The target was phage FluMu protein gp41.

Target sequence: MPNFVGKFKKGMKIGKEVHMDYELREMTTEDMLEAEVEAPLSTPMNYKAAVAARQLVRVGSYEGPFTTGMVRKLHPVDFNELTMVGLDEVAKLGEDSSPSVETD

Starting nanobody, numbered sequentially along its chain: DVQLVESGGGLVQPGGSLRLSCAASGFTIRNMLVGWFRQAPGKEREFIGAIYARGGTTYYAISERGRFTISRDNSKNTLYLQMNSLRPEDTAVYYCAAFDPSLDEPPFSEELGYWGQGTLVTVSS

Here is the predicted structure of the unmutated complex.
């Protein structure tokens, strides 16, 4: 499955620049299990950040490494989008394409 | 005391291979984002690659794809760098570093992690 390429609304600051483009690879079971060890499921937003940090392939020209802290510092609008896109089911459902979650 | 100690550097011929080790003491690498960097004389420190030591995601600098492999042995608290197809331009002091995954900026700054003293790799015919 090809990587998902998207755009942040507020962006991620890397160095002195703010970057808007991002690329995510497909989530793996290993990503989920490793993120669970880093951030317990009793803190589900922290867990989502840890998974997303593992899926990020690049932001702008920066190709990693990405940390959970970098994801946690995103504007909430970008954090919510990134962690939603990271789910395989959301990426697959993007082919039917209804962005109503963000408009509602 | 927290310490990272690189070893395995030395002189190698072009096209050769070398395996570097980085032993950690005073902390457990298992909970860290750990990686390798290098610095050639007169140049800035350069990112090679990094791994979440528990497993999973590995990052490599685009210029090093295919030649270098990062691995770890959590039971020995040790990070490894396998270098193949070495070239004279790979000559540098090689450093390992460990960073907290909660860090909120790219983990390249010397003040943001634990760093070893380095091991010299010389690639020369």
């Amino acid at each position: 499955m090809p990587n998902f390429v998207g755009k942040f609304k507020k962006g991620m600051k890397i160095g002195k620049e703010v970057h808007m483009d991002y690329e995510l690879r497909e989530m793996t079971t290993e990503d989920m299990l490793e993120a669970e060890v880093e951030a317990p499921l009793s803190t589900p937003m922290n867990y989502k950040a840890a998974v997303a940090a593992r899926q990020l392939v690049r932001v702008g020209s920066y190709e990693g490494p990405f940390t959970t802290g970098m994801v946690r510092k995103l504007h909430p609008v970008d954090f919510n989008e990134l962690t939603m896109v990271g789910l395989d089911e959301v990426a697959k459902l993007g082919e039917d394409s209804s962005p109503s979650v963000e408009t509602d | 005391d927290v310490q990272l100690v690189e070893s395995g550097g030395g002189l190698v011929q072009p096209g050769g291979s070398l395996r570097l080790s980085c032993a950690a003491s005073g902390f457990t690498i298992r909970n860290m984002l750990v990686g390798w960097f290098r610095q050639a004389p007169g140049k800035e420190r350069e990112f090679i690659g990094a791994i979440y030591a528990r497993g999973g995601t590995t990052y490599y600098a685009i210029s090093e794809r295919g030649r270098f492999t990062i691995s770890r042995d959590n039971s020995k608290n040790t990070l490894y760098l396998q270098m193949n197809s070495l070239r004279p331009e790979d000559t540098a002091v090689y450093y390992c570093a460990a960073f907290d995954p909660s860090l909120d900026e790219p983990p390249f700054s010397e003040e943001l992690g634990y760093w070893g003293q380095g091991t010299l790799v010389t690639v020369s015919s």

All structures and binding effects described here were computed rather than measured.

The first candidate carried G55I in the binder's CDR2 loop, where Gly55 only grazed Glu30 and Glu34 on a target helix. The replacement was expected to leave the complex about as stable as before, so the starting sequence remained the working design. Ile55 rested against target Glu34 and Val37, and binder Ser63 gained a hydrogen bond to target Glu63, but binder Arg54 lost its salt bridge to Glu34. The gains and the loss may have cancelled.

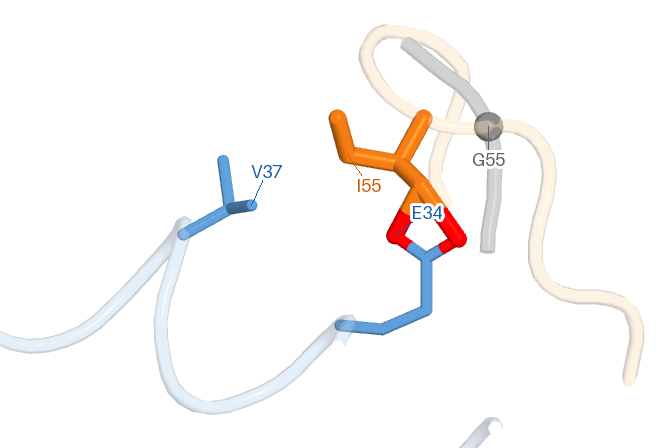
G55I near target Glu34 and Val37, with the old binder laid onto the new pose, the old side chain gray, the new one orange and target residues blue. These views use one predicted model apiece and draw its polar contacts as dashes; a bond that most other predictions lack is treated as absent in the text.

The next candidate paired G56L in CDR2 with S102A in CDR3. Gly56 had hydrogen-bonded through its backbone to target Glu30, while Ser102 had brushed target Gly69 and Arg72. In terms of predicted binding, the pair was neither a gain nor a loss, and it was set aside. Leu56 kept the backbone bond and added side-chain contact with Glu30, and Ala102 only grazed Gly69. Backbone bonds can survive a change of side chain, which may explain the tolerance.

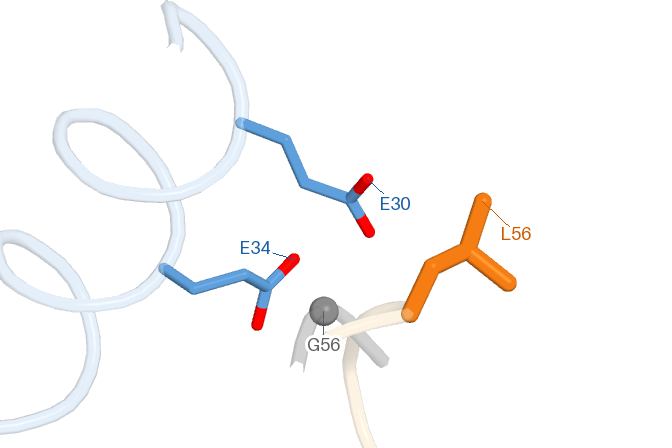
G56L beside target Glu30 and Glu34.

Y52F and R54G came together in CDR2. Binder Tyr52 had lain against target Arg54 and hydrogen-bonded to the backbone of target Phe66, while the binder's own Arg54 had paired with target Glu34 and touched Val37. The predicted result was a probable wash, and neither replacement was kept. Phe52 contacted target Ala53 and Arg54 without the hydroxyl's bond, and Gly54 gave up the salt bridge. New hydrogen bonds, from binder Ala53 to target Arg54 and from binder Ser63 to target Glu63, may have compensated.

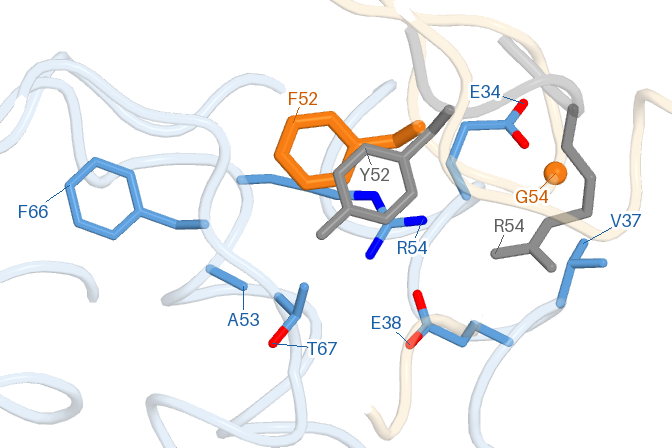
Y52F and R54G among target Glu34, Val37, Ala53, Arg54 and Phe66.

T57V exchanged a hydroxyl for a methyl group in CDR2. Thr57 had hydrogen-bonded to target Arg25 and to the backbone of target Arg54, against which it also leaned. This binder was predicted to hold the target much as the working design did, so threonine stayed. Val57 made only glancing contact with target Arg25, Asp31 and Arg54. The lost bonds were perhaps worth little, as often happens when water can satisfy the same groups.

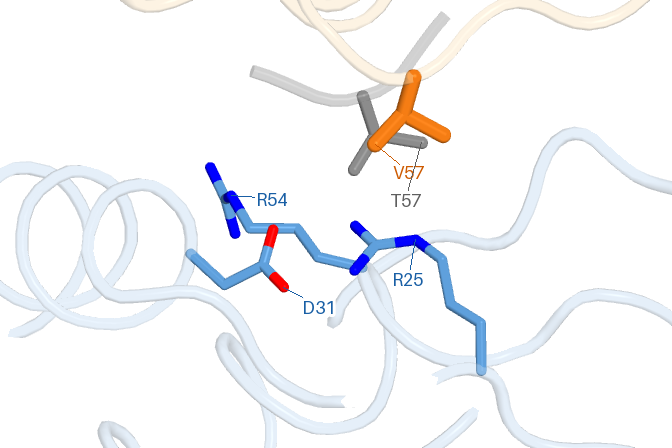
T57V with target Arg25, Asp31 and Arg54.

Another candidate combined G55N with F108V. Gly55 had scarcely reached target Glu30 and Glu34, whereas Phe108 in CDR3 had covered Tyr62 and Pro65 on a target loop. The computed estimate was that binding hardly changed, and the pair was dropped. Asn55 hydrogen-bonded to both glutamates, and binder Ser63 bonded to target Glu63, while the smaller Val108 kept Tyr62 but lost Pro65. A polar gain may have offset lost packing, or both may have mattered little.

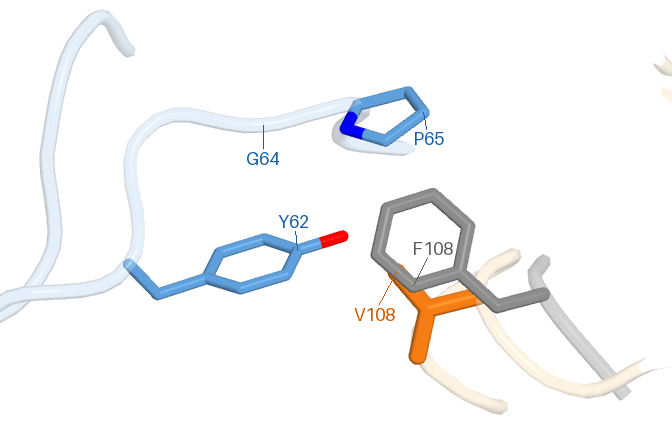
F108V beside target Tyr62, Gly64 and Pro65.

R54Y put an aromatic ring in place of the CDR2 arginine that had formed a salt bridge with target Glu34 and touched Val37. It was expected to strengthen the complex, and it entered the working design. Tyr54 lay across target Val37 and Glu38. Backbone hydrogen bonds also appeared from binder Ala53 to target Arg54, and from binder Gly56 and Thr57 to target Glu34. The broad ring probably suited this helix surface better than a flexible charged chain, helping the neighboring backbone settle.

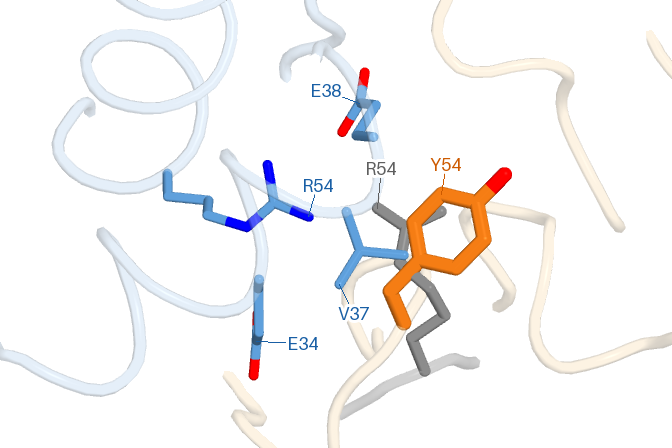
R54Y with target Glu34, Val37, Glu38 and Arg54.

L103R placed a positive charge in CDR3, where the backbone of Leu103 had hydrogen-bonded to target Thr67 and to the backbone of Met70. For predicted binding this was a step backward, and leucine was retained. Arg103 kept the bond to Thr67 but lost the one to Met70. A long polar side chain may have supported this stretch of the loop less well than leucine did.

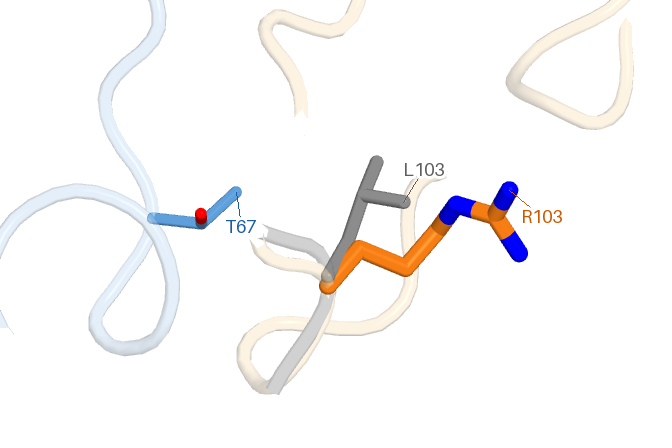
L103R next to target Thr67.

P107L altered the CDR3 proline that sat against target Pro65. The prediction pointed to no real difference, so the working design kept Pro107. Leu107 reached both Tyr62 and Pro65 of the target, but its neighbors' contacts shifted. Binder Pro106 traded target Ile14 and Tyr62 for Thr67, and binder Leu103 lost its bond to target Met70. The loop seemed to accommodate leucine by exchanging some contacts for others.

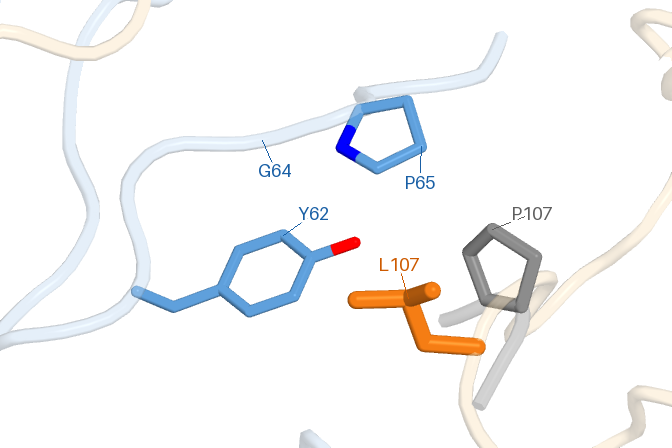
P107L beside target Tyr62, Gly64 and Pro65.

S102D introduced a negative charge in CDR3, where serine had only skimmed target Gly69 and Arg72. This binder was modelled as holding the target more tightly, and Asp102 joined Tyr54 in the working design. The carboxylate formed a salt bridge with Arg72 on a target helix, although it also came close to the like charge of target Glu38. The attraction apparently outweighed that repulsion.

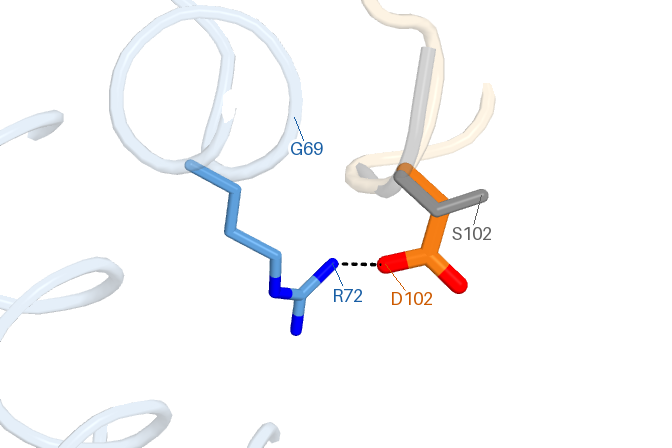
S102D with target Gly69 and Arg72.

Y54L substituted a branched aliphatic side chain for the ring spanning target Val37 and Glu38. By the computed estimate it weakened binding greatly, and Tyr54 stayed. Leu54 reached only Val37. Binder Ala53 lost its bond to target Arg54 and binder Tyr59 lost its hold on target Val57, although binder Asp104 gained a salt bridge to target Lys73. Leucine may have seated CDR2 differently, but the size of the loss was hard to explain, since glycine had been tolerated here in an earlier pair.

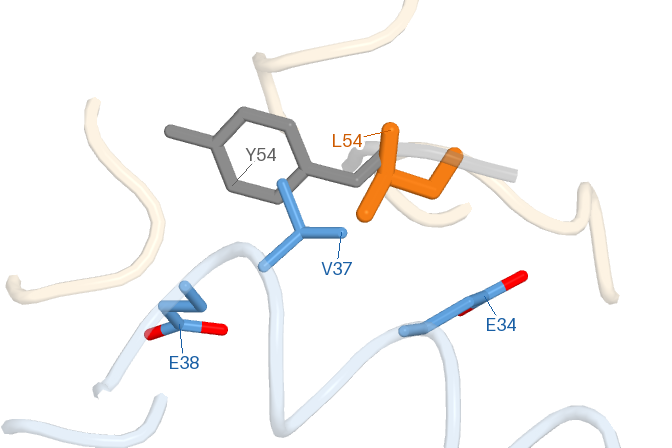
Y54L near target Glu34, Val37 and Glu38.

D102H replaced the aspartate that paired with target Arg72 and lay near Glu38. It was expected to weaken the complex and was not adopted. His102 rested on Glu38 and hydrogen-bonded to Arg72, and binder Asp104 again bridged to target Lys73. A largely neutral histidine probably could not match a full negative charge opposite Arg72, even with the repulsion from Glu38 removed.

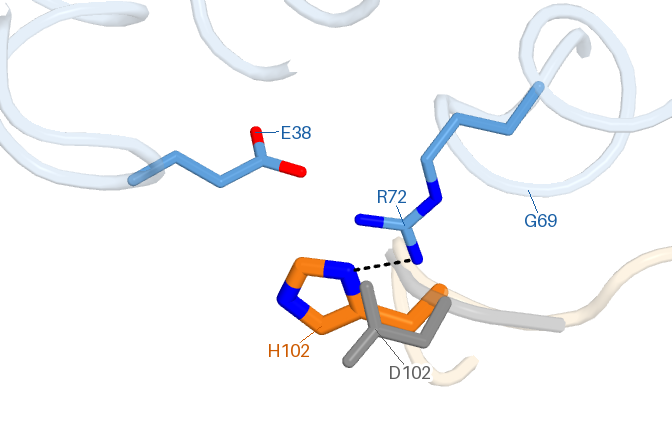
D102H among target Glu38, Gly69 and Arg72.

L33I in CDR1 arrived with P106A in CDR3. In the working design, Leu33 only grazed target Pro65, Phe66 and Thr67, while Pro106 nestled against target Ile14, Tyr62 and Met70. In predicted binding the pair was an improvement, and both replacements were carried forward. Ile33 made firm contact with Thr67, and Ala106 kept the proline's hydrophobic partners. Isoleucine's branching may have fitted better, or alanine may have relaxed the loop, but neither was tested alone.

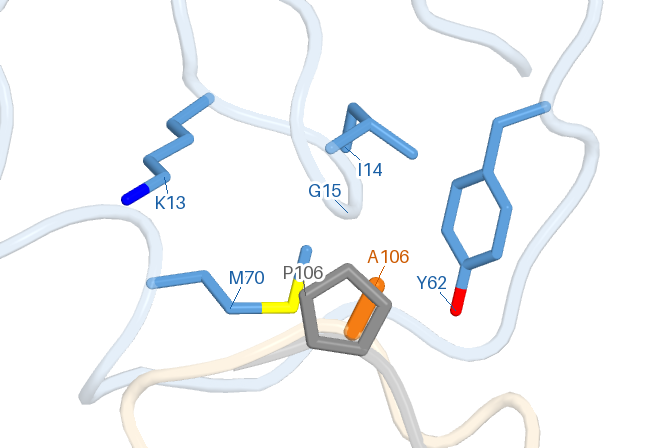
P106A with target Lys13, Ile14, Gly15, Tyr62 and Met70.

G56S added a small polar side chain to the CDR2 glycine, whose backbone now bonded to target Glu30 and Glu34. The modelled effect was probably neutral, and glycine remained. Ser56 kept the backbone bond to Glu34 and lost the one to Glu30. As with leucine earlier, a side chain here seemed to offer no net advantage.

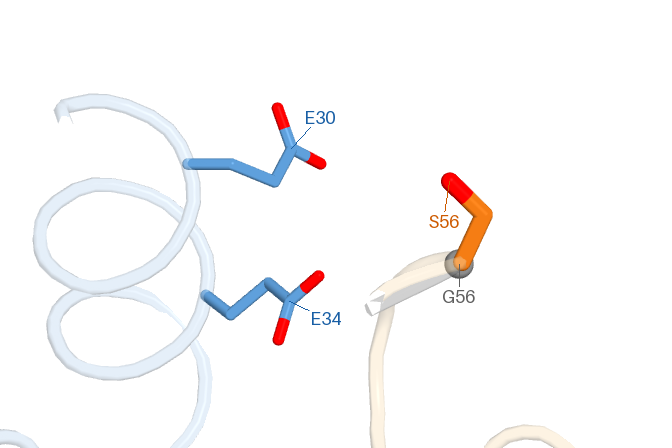
G56S beside target Glu30 and Glu34.

E111S removed a negative charge from CDR3, at a residue with no stable contact to the target. This binder was predicted to bind about as well as the working design, which was left as it was. Ser111 found no lasting partner either, so the position probably lay outside the binding surface.

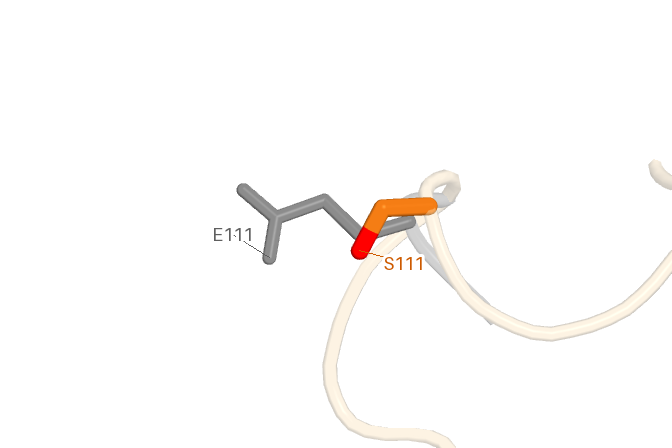
E111S, with no target residue close enough to be drawn.

D100S changed another acidic CDR3 residue, one that lightly touched target Thr67. The best estimate from computation was unchanged binding, and Asp100 was kept. Ser100 made the same faint contact, suggesting that the charge at this position did little for the interface.

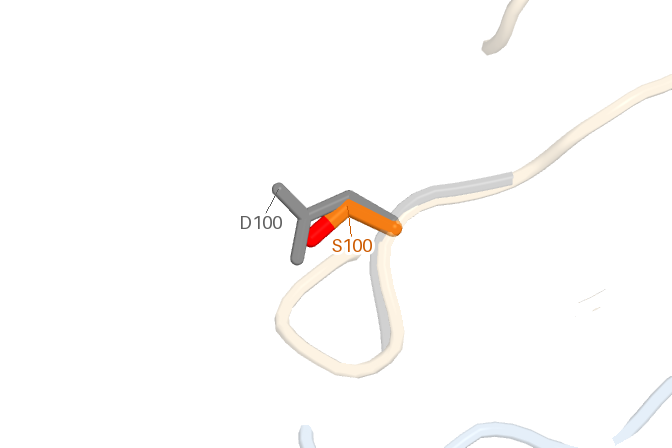
D100S, with no target residue near enough to appear.

P107F put a large aromatic side chain where binder Pro107 met target Pro65. It was expected to weaken the complex severely and was discarded. Phe107 had no steady contact with the target at all. Because leucine had been tolerated here, losing proline's rigidity was unlikely to be the whole cause. More likely, the stiff phenyl ring could not fit against the target loop.

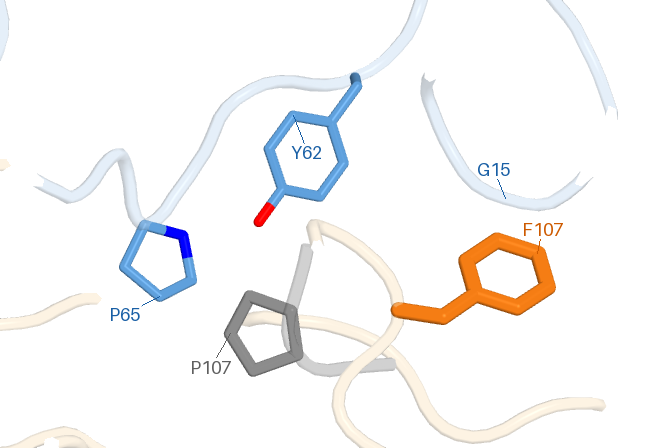
P107F with target Gly15, Tyr62 and Pro65.

D102G was combined with A106P, which restored the starting proline. Asp102 had formed the salt bridge to target Arg72, and Ala106 had contacted target Ile14, Tyr62 and Met70. In terms of computed binding the pair fell behind the working design, and neither was kept. Gly102 merely brushed target Gly69 and Arg72, while Pro106 touched the same residues as alanine. The missing salt bridge was a plausible cause, although a cost from proline could not be excluded.

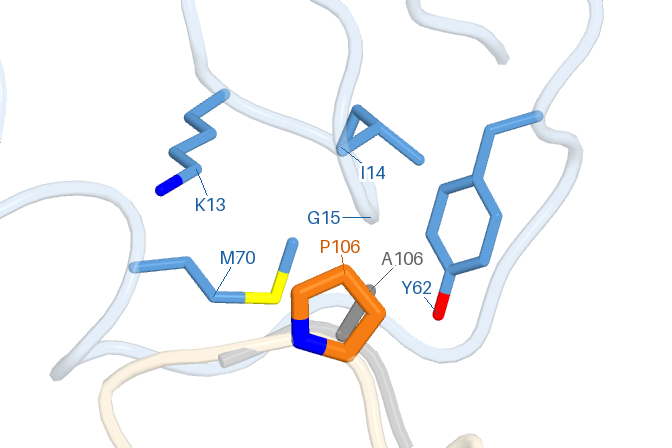
A106P among target Lys13, Ile14, Gly15, Tyr62 and Met70.

Y52Q exchanged a CDR2 ring, by then resting on target Ala53 and Arg54, for a flexible amide. The prediction was a probable draw, so Tyr52 stayed. Gln52 still leaned on target Arg54 and hydrogen-bonded to the backbone of Phe66. Elsewhere, binder Ile33 and Ala50 gained contact with target Pro65 as binder Phe37 lost it, and binder Thr57 lost a backbone bond to target Glu34. These exchanges may have roughly balanced.

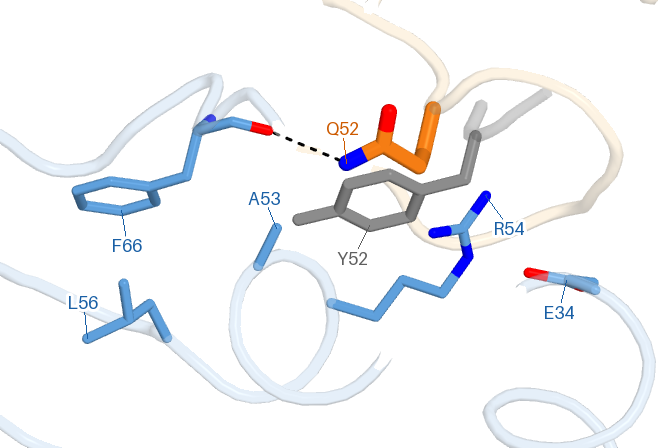
Y52Q with target Glu34, Ala53, Arg54, Leu56 and Phe66.

L103Q placed a neutral polar side chain on the CDR3 residue whose backbone bonded to target Thr67 and Met70. This binder was predicted to hold the target more loosely, and Leu103 remained. Gln103 preserved both bonds, so the contacts did not explain the loss. Taken with the arginine result, it suggested that leucine's hydrophobic side chain helped in some other way, perhaps by supporting the loop's shape.

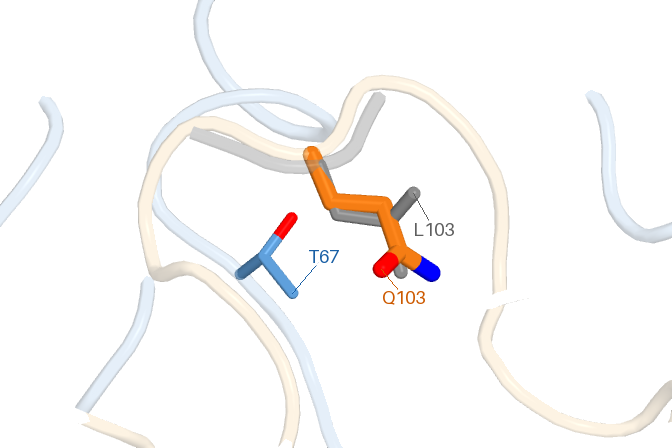
L103Q next to target Thr67.

The best design overall carried L33I, R54Y, S102D and P106A. It was predicted to bind far better than the starting nanobody, with moderate confidence in the modelled interface.

Final sequence: DVQLVESGGGLVQPGGSLRLSCAASGFTIRNMIVGWFRQAPGKEREFIGAIYAYGGTTYYAISERGRFTISRDNSKNTLYLQMNSLRPEDTAVYYCAAFDPDLDEAPFSEELGYWGQGTLVTVSS

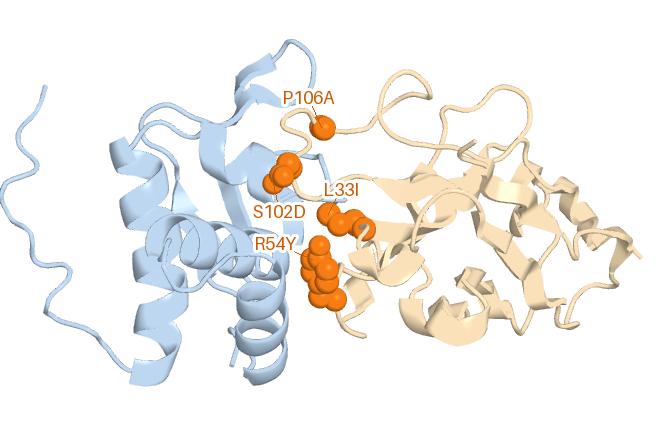
The whole final complex, with the target pale blue, the binder pale orange and the side chains that differ from the start as orange spheres.

The predictions favored a binder that met the target's acidic helix with both an aromatic ring and backbone hydrogen bonds. Tyrosine at binder position 54 covered target Val37 and Glu38, while the backbone at binder positions 56 and 57 engaged target Glu30 and Glu34. In CDR3, they favored aspartate at 102 opposite target Arg72, and leucine at 103, within a stretch whose backbone bonded to target Thr67 through Met70. They also favored isoleucine at 33 together with alanine at 106, the first against target Thr67 and the second against target Ile14, Tyr62 and Met70. Binder Pro107 met target Pro65 along with the binder's Phe37, Phe47 and Phe99, although those phenylalanines were never varied.

The predictions argued against leucine at binder position 54 and phenylalanine at 107 most strongly, and also against arginine or glutamine at 103 and giving up the negative charge at 102. The replacements tried at binder positions 52, 55, 56, 57, 100, 108 and 111, some only in pairs, made little predicted difference, even when they added contacts.